# Mutating a minibinder against ClpS

The target was the ATP-dependent Clp protease adapter protein ClpS from Nitrospirota.

Target sequence: MTPLLLPDTRIESREDSQIEQIPLYKIIFLNDDVTTMDFVVKILILVFKREKMTAVRLMLDVHHNGSAVVDVMPLEQAEFRQQQTHSMARKAGYPLRCIIEPA

Starting binder sequence: DNMTLDELIAEIEKLIDILENQPVNAKDFPKIFKRGVKALLQLDAIPNPDPAKAKKFMELFEKFLDLRVKKRIEEDEAEARRERGEDPQ

Predicted structure:
Amino acid sequence: MTPLLLPDTRIESREDSQIEQIPLYKIIFLNDDVTTMDFVVKILILVFKREKMTAVRLMLDVHHNGSAVVDVMPLEQAEFRQQQTHSMARKAGYPLRCIIEPA
Amino acid sequence: DNMTLDELIAEIEKLIDILENQPVNAKDFPKIFKRGVKALLQLDAIPNPDPAKAKKFMELFEKFLDLRVKKRIEEDEAEARRERGEDPQ
């Protein structure tokens, strides 16, 4: 088998030839001592549309490891979700942070 | 500290009962949620758990999550109604 298109990307695309042209970014949640587990799960479900058990498992990864990749998406989407996350967290009084890194 | 799988099932059943049958203030949901998550963590710490009991626990945990999500949505909607009820311009 010859190598397939192998960017680190995973996107829903009609054409395989377009996958390499869309750089993807990791959304990484950072643990802190104030934000409740309940709030992190809420954000993962509402902002990142994660299935509820997946959201719980990702929250636990953040808690145990200090940080975890919670999703992967194109940069503009990542920036929008990051801003949405920080806005909701600040309104709730939490210091929750997420960062964006190339995939 | 290390509960048996039967004890973990009983714990999650107790939390479901609290959410279904007792008045719970919104400020207490994080504590109730944390108890449920601790039970899940203890399940994860059991090596090679009985598959049928682990499945039962996971089904109950999903019900627990559904109840918590439902309660959170109801509270968020009530807060939104109060905010809209201020003099709209």
């Amino acid at each position: 088998m010859t190598p397939l298109l192998l960017p680190d990307t995973r996107i829903e695309s009609r054409e395989d030839s377009q996958i390499e042209q869309i750089p993807l970014y990791k959304i990484i949640f950072l643990n802190d001592d104030v934000t409740t587990m309940d709030f992190v799960v809420k954000i993962l479900i509402l902002v990142f549309k994660r299935e509820k058990m997946t959201a719980v498992r990702l929250m636990l990864d953040v808690h145990h490891n200090g940080s975890a990749v919670v999703d992967v998406m194109p940069l503009e989407q990542a920036e929008f979700r990051q801003q949405q996350t920080h806005s909701m967290a600040r309104k709730a009084g939490y210091p929750l942070r997420c960062i964006i890194e190339p995939a | 500290d290390n509960m048996t799988l039967d004890e973990l099932i009983a714990e999650i059943e107790k939390l479901i009962d609290i959410l279904e049958n007792q008045p719970v203030n919104a400020k207490d949901f994080p504590k109730i949620f944390k108890r449920g998550v601790k039970a899940l963590l203890q399940l994860d710490a059991i090596p090679n758990p009985d598959p049928a009991k682990a499945k039962k626990f996971m089904e109950l945990f999903e019900k627990f999550l559904d109840l918590r999500v439902k309660k959170r949505i109801e509270e968020d909607e009530a807060e939104a109604r109060r905010e809209r009820g201020e003099d709209p311009q």

All structures and outcomes here are model-based predictions, and none has been tested experimentally.

## 1. F33V/L40M/E62P

After F33V/L40M/E62P, the binder showed a large loss in predicted affinity relative to the starting design, the first baseline. In that design, Phe33 in helix 2 lay against target Met37, Asp38 and Val41, Leu40 grazed target Val56, Arg57 and Leu60, and Glu62 in helix 3 leaned on target Lys52. The variant had no reliable bound pose. Valine covers less surface than phenylalanine and proline disrupts helices, so either may have contributed.

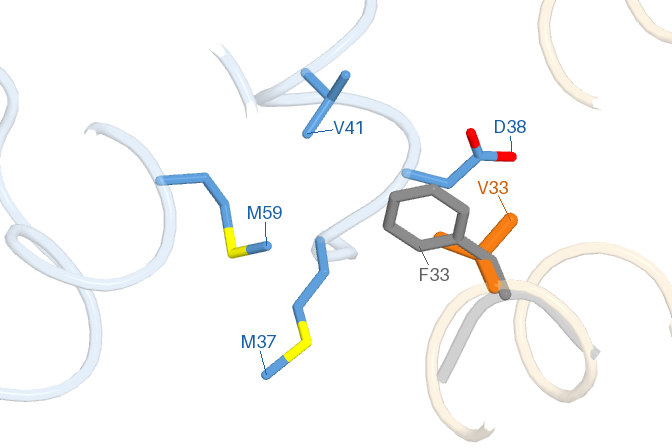
F33V overlaid on the baseline pose near target Met37, Asp38 and Val41, with the old side chain gray, the new one orange and target residues blue. Throughout, dashed lines are the polar contacts of just the one model drawn; the discussion ignores those that don't recur across predictions.

## 2. P30G/F33E/L41K

In silico, the P30G/F33E/L41K variant's affinity declined relative to the baseline. Binder Pro30 had rested on target Thr36, and binder Leu41 on target Leu60, but the variant could not be placed with confidence. Charges now replaced two nonpolar contact residues, and Glu33 might have repelled target Asp38, although no single mutation could be blamed.

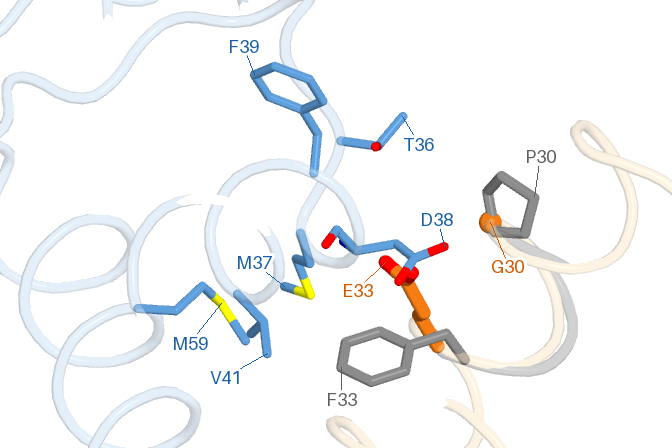
F33E and P30G overlaid on the baseline pose near target Thr36, Met37, Asp38 and Val41.

## 3. P30A

P30A was predicted to lower affinity for the target sharply. The binding mode became uncertain, although proline's only steady partner had been target Thr36. That contact alone did not explain so large an effect.

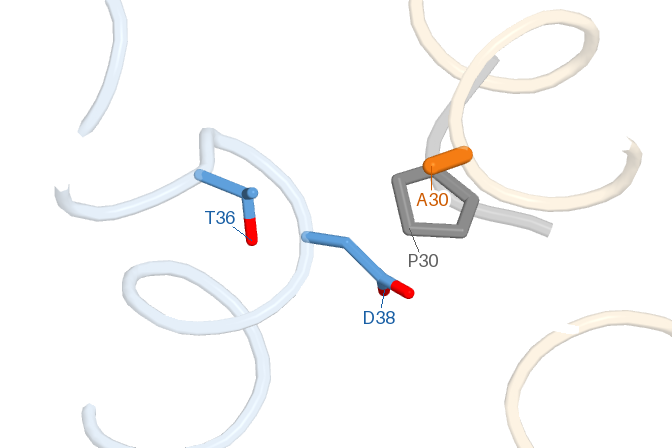
P30A overlaid on the baseline pose beside target Thr36 and Asp38.

## 4. L40V/F61H/R72K

Introduced into the binder, L40V/F61H/R72K gave a predicted affinity that was severely compromised. In helix 3, Phe61 had covered target Met53 and Val56, while Arg72 formed a salt bridge with target Asp38 and lay against the like-charged Lys42. No convincing complex emerged. Polar histidine may have suited the nonpolar patch poorly, though the shorter side chains at 40 and 72 could also have mattered.

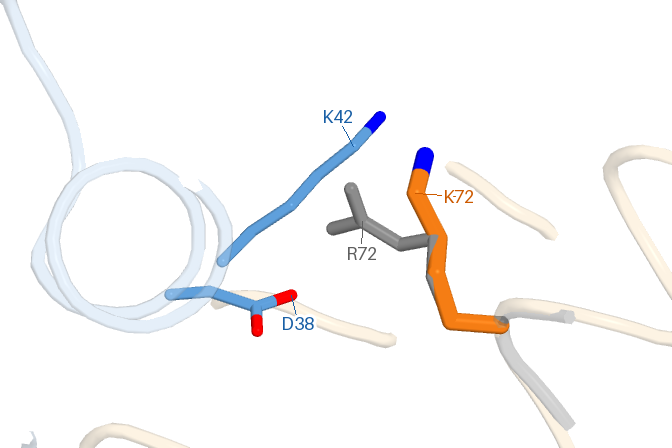
R72K overlaid on the baseline pose beside target Asp38 and Lys42.

## 5. F29M/L41M/F61I

For binding to the target, F29M/L41M/F61I was predicted to be strongly detrimental. Binder Phe29 had only brushed target Asp38, whereas Leu41 and Phe61 had made firmer nonpolar contacts. All three replacements were hydrophobic, yet the pose became unreliable, suggesting that shape mattered as well as hydrophobicity.

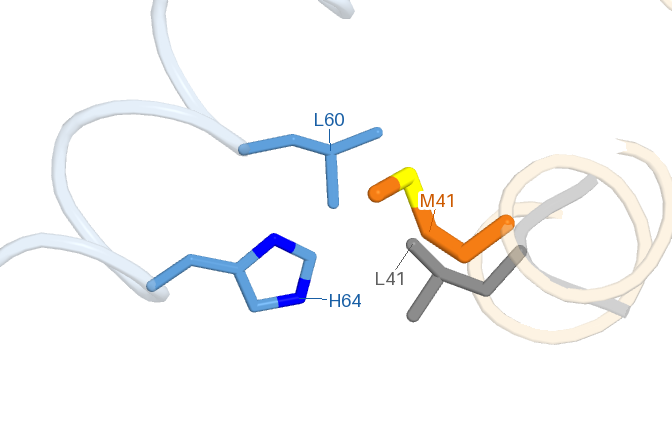
L41M overlaid on the baseline pose near target Leu60 and His64.

## 6. V37A

Incorporating V37A boosted predicted affinity greatly, and this variant became the baseline. Binder Val37, in helix 2, had pressed against target Met37, Met59 and Leu60; alanine touched the same residues only lightly. Elsewhere, binder Arg72 no longer held its charge close to that of target Lys42.

Less contact can therefore be favorable. Branched valine may have crowded this spot, while alanine, which also favors helices, perhaps let the binder settle more comfortably.

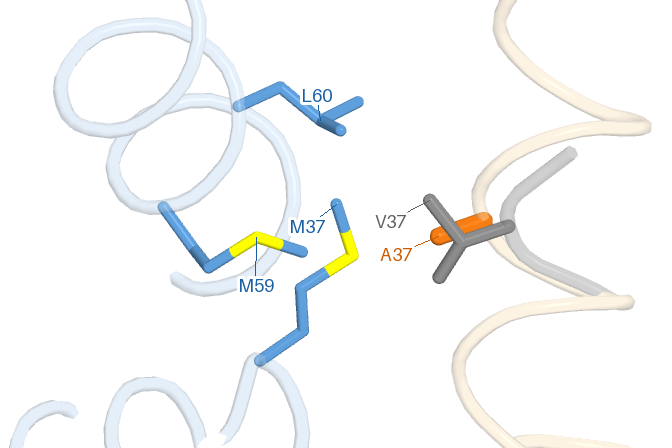
V37A beside target Met37, Met59 and Leu60.

## 7. L65T/D66H/E83Y

After L65T/D66H/E83Y, predicted affinity fell far below that of the V37A baseline. Along helix 3, Leu65 had nestled against target Lys52, Met53 and Val56, Asp66 had formed a salt bridge with Lys52, and Glu83 had just reached target Lys91. The variant lacked a dependable pose. Losing nonpolar bulk and two acids facing lysines offered a plausible combined explanation.

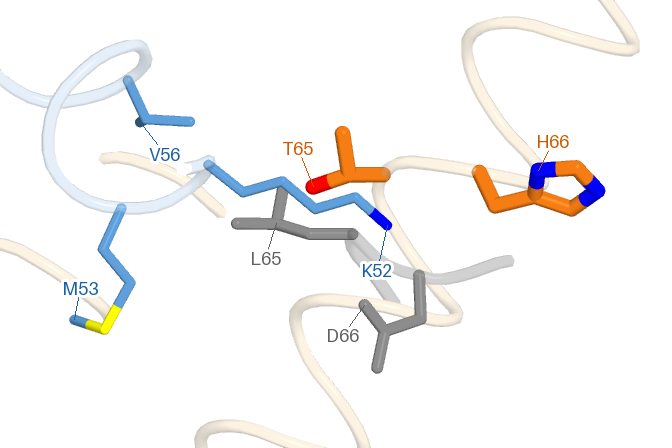
L65T and D66H near target Lys52, Met53 and Val56.

## 8. M58V

In silico, the M58V variant's affinity dropped steeply relative to the baseline. Binder Met58, in helix 3, had lain against target Met53, and with valine the binding mode was unresolved. This single mutation suggested that a short, branched side chain could not replace methionine's flexible reach, or that it weakened the helix.

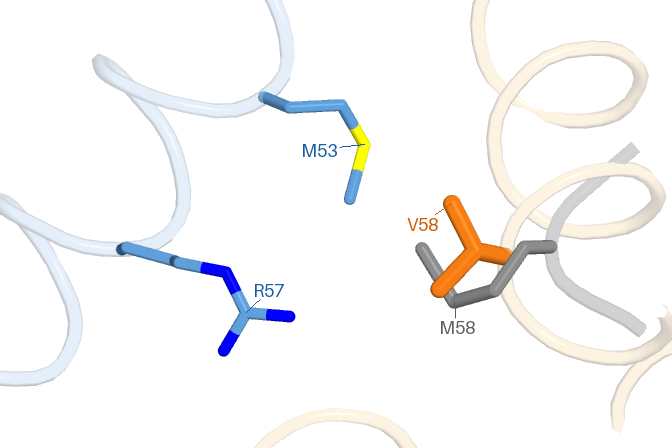
M58V near target Met53 and Arg57.

## 9. D44G/V69S/R72K

D44G/V69S/R72K was expected to lower affinity for the target greatly. Binder Asp44, in helix 2, had paired with target Arg57, and Val69 had skimmed target Ile45 and Lys52. Arg72 had supplemented its salt bridge to target Asp38 with a hydrogen bond to that residue's backbone. No trustworthy pose remained. Glycine cannot form a salt bridge and lysine offers fewer hydrogen bonds than arginine, but their effects were not separated from that of V69S.

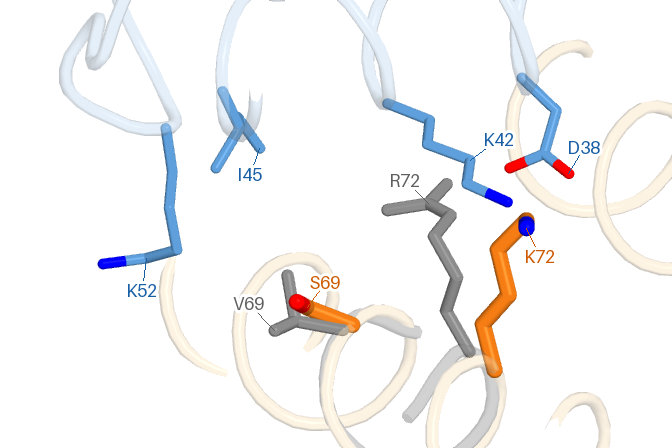
R72K and V69S overlaid on the baseline pose near target Asp38, Lys42, Ile45 and Lys52.

## 10. F61Y/D76E/E83R

Introduced together, F61Y/D76E/E83R left predicted affinity badly compromised, with no clear bound arrangement. Tyrosine added a hydroxyl to the ring facing target Met53 and Val56, glutamate lengthened the acid that had paired with target Lys42, and arginine put a positive charge near target Lys91. Any of these could have contributed, although all three variants altering Phe61 had fared poorly.

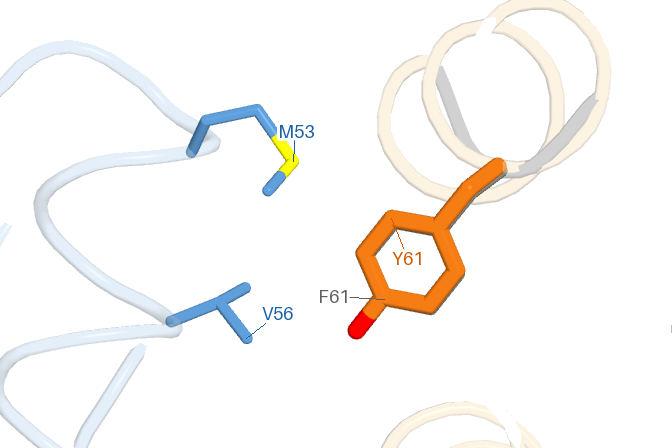
F61Y overlaid on the baseline pose beside target Met53 and Val56.

## 11. F29I/D66S/E83I

For binding, F29I/D66S/E83I was computed to be highly detrimental, and the pose was again uncertain. Binder Phe29 and Glu83 had made only marginal contacts, with target Asp38 and Lys91. Removing the salt bridge from Asp66 to target Lys52 was thus a plausible cause, but the earlier variant lacking this acid had also lost Glu83.

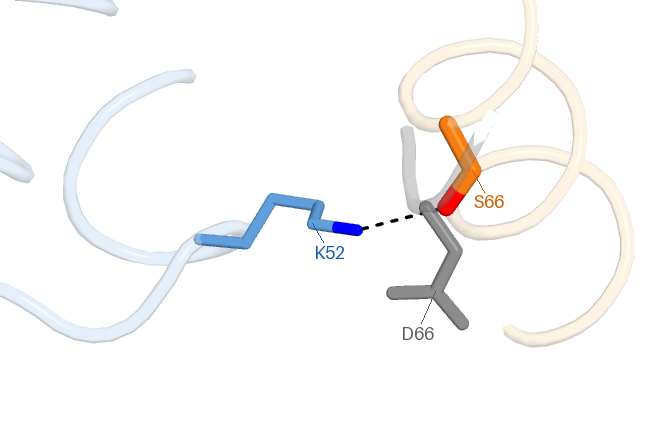
D66S beside target Lys52.

## 12. P30A

Incorporating P30A, this time alongside Ala37, greatly reduced predicted affinity. Alanine kept the contact with target Thr36, and the differences appeared in helix 3. Binder Leu65 lost target Met53, while Arg72 stopped packing against target Lys42 and brought its charge close to the lysine's again. Binder Arg68 gained packing against target Asp38. The mutation may therefore have acted by shifting how the whole binder sat.

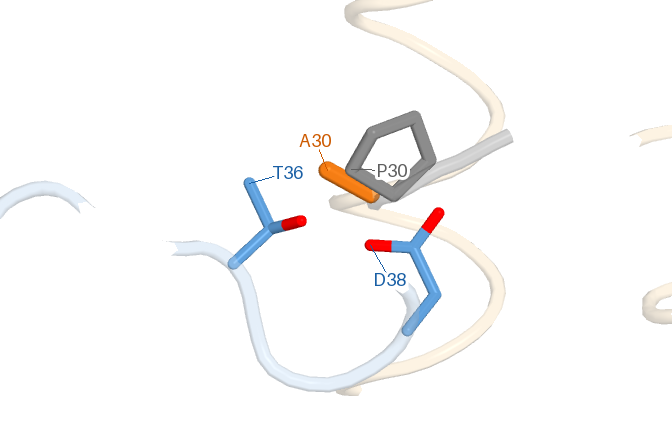
P30A beside target Thr36 and Asp38.

## 13. F29L/P30L/F33R

After F29L/P30L/F33R, the binder showed a large loss in modelled affinity and could not be positioned reliably. These helix 2 residues had faced target Thr36, Met37, Asp38 and Val41. Arginine could in principle pair with Asp38, but probably replaced the ring's nonpolar packing poorly. Phe33 had now given way to valine, glutamate and arginine without success, always alongside other mutations.

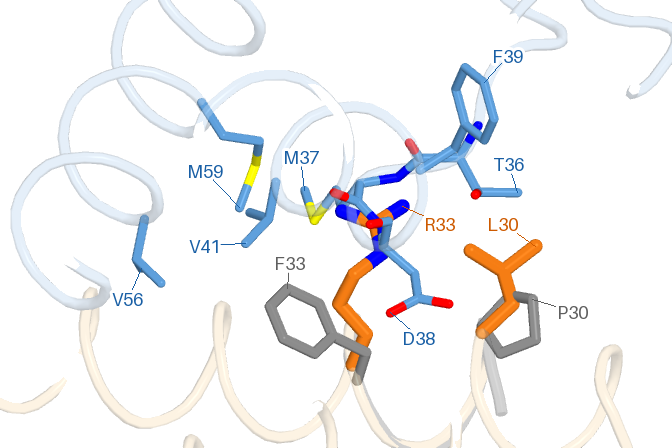
F33R and P30L overlaid on the baseline pose near target Thr36, Met37, Asp38 and Val41.

## 14. L65M

In silico, the L65M variant's affinity declined markedly relative to the baseline. Binder Leu65 had fitted against target Lys52, Met53 and Val56, whereas methionine yielded no well-defined complex. Since both residues are nonpolar and similar in size, the site seemed to prefer leucine's particular branched shape.

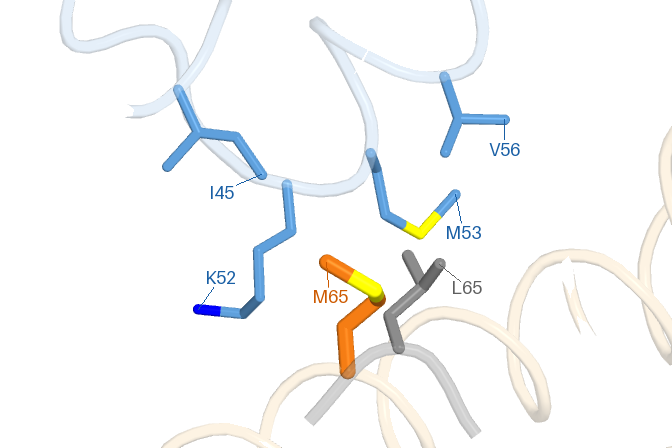
L65M among target Ile45, Lys52, Met53 and Val56.

## 15. P30A/E62M/R72W

P30A/E62M/R72W was predicted to raise affinity for the target, and all three mutations joined Ala37 in the new baseline. Binder Ala30 still touched target Thr36. Glu62 had bridged to target Lys52 but sat near the like-charged target Glu51; Met62 instead lay against Lys52 and Met53. Trp72 gave up arginine's salt bridge and hydrogen bond to target Asp38 and spread across Asp38, Val41, Lys42 and Ile45. Binder Glu79 also gained a salt bridge with target Lys91.

Broader nonpolar packing and fewer like-charge encounters may have outweighed the lost polar bonds. Neither E62M nor R72W was tested alone, and P30A had been unfavorable twice by itself, so the gain could be credited only to the combination.

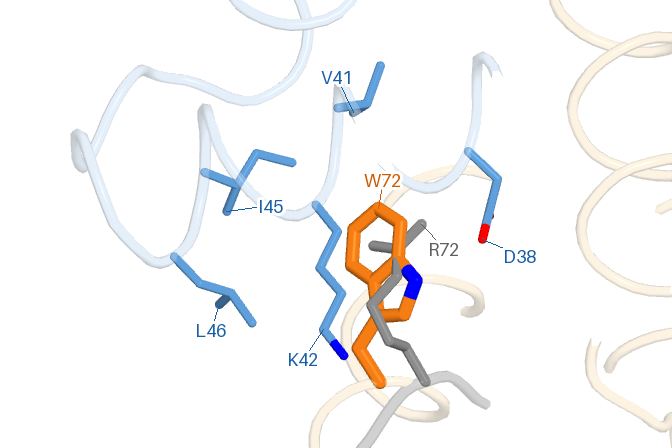
R72W among target Asp38, Val41, Lys42 and Ile45.

## 16. Q22V

Introduced into the binder, Q22V gave a predicted affinity that was essentially conserved, and the mutation was not carried forward. Position 22 lay in a loop, where neither residue made steady contact with the target. A new contact between binder Leu41 and target His64 brought no clear benefit.

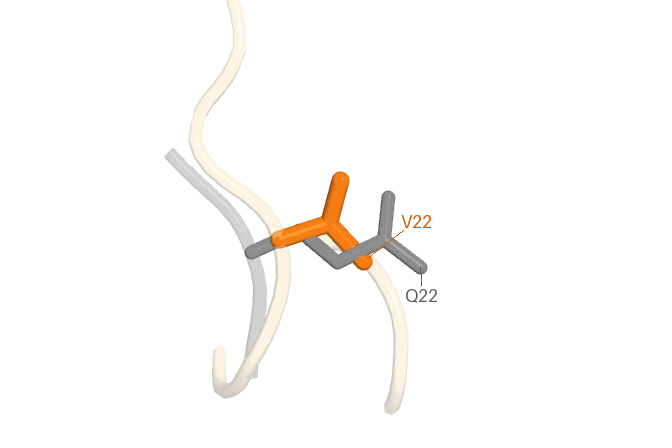
Q22V, with no target residue near enough to be drawn.

## What the predictions favored

The best design was variant 15, carrying P30A/V37A/E62M/R72W. It had a confidently modelled interface and far higher predicted affinity than the starting design.

Final binder sequence: DNMTLDELIAEIEKLIDILENQPVNAKDFAKIFKRGAKALLQLDAIPNPDPAKAKKFMELFMKFLDLRVKKWIEEDEAEARRERGEDPQ

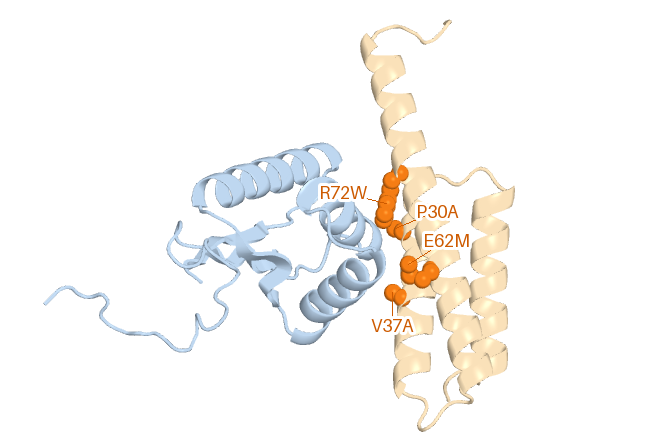
The final complex, with the target pale blue, the binder pale orange and side chains differing from the start as orange spheres.

The predictions favored closely fitted nonpolar side chains on binder helices 2 and 3. Single mutations gave the clearest evidence: small alanine at 37 facing target Met37, Met59 and Leu60, methionine at 58 against Met53, and leucine at 65 against Lys52, Met53 and Val56. Combined mutations suggested keeping aromatic Phe33 over target Met37, Asp38 and Val41, Phe61 over Met53 and Val56, and Leu41 against Leu60. Met62 and the broad ring of Trp72 were favored as a set with Ala30.

Complementary charges accompanied this packing. Binder Asp44 paired with target Arg57, Asp66 with Lys52, Arg68 with Asp38, Asp76 with Lys42, and both Glu79 and Glu83 with Lys91, although none of these pairs was tested in isolation.

The predictions argued against valine at 37 or 58, methionine at 65, and replacing Pro30 with alanine on its own. More tentatively, they disfavored polar groups at the nonpolar contacts, proline or glycine within the binding helices, and removing the acids at 44, 66 and 83.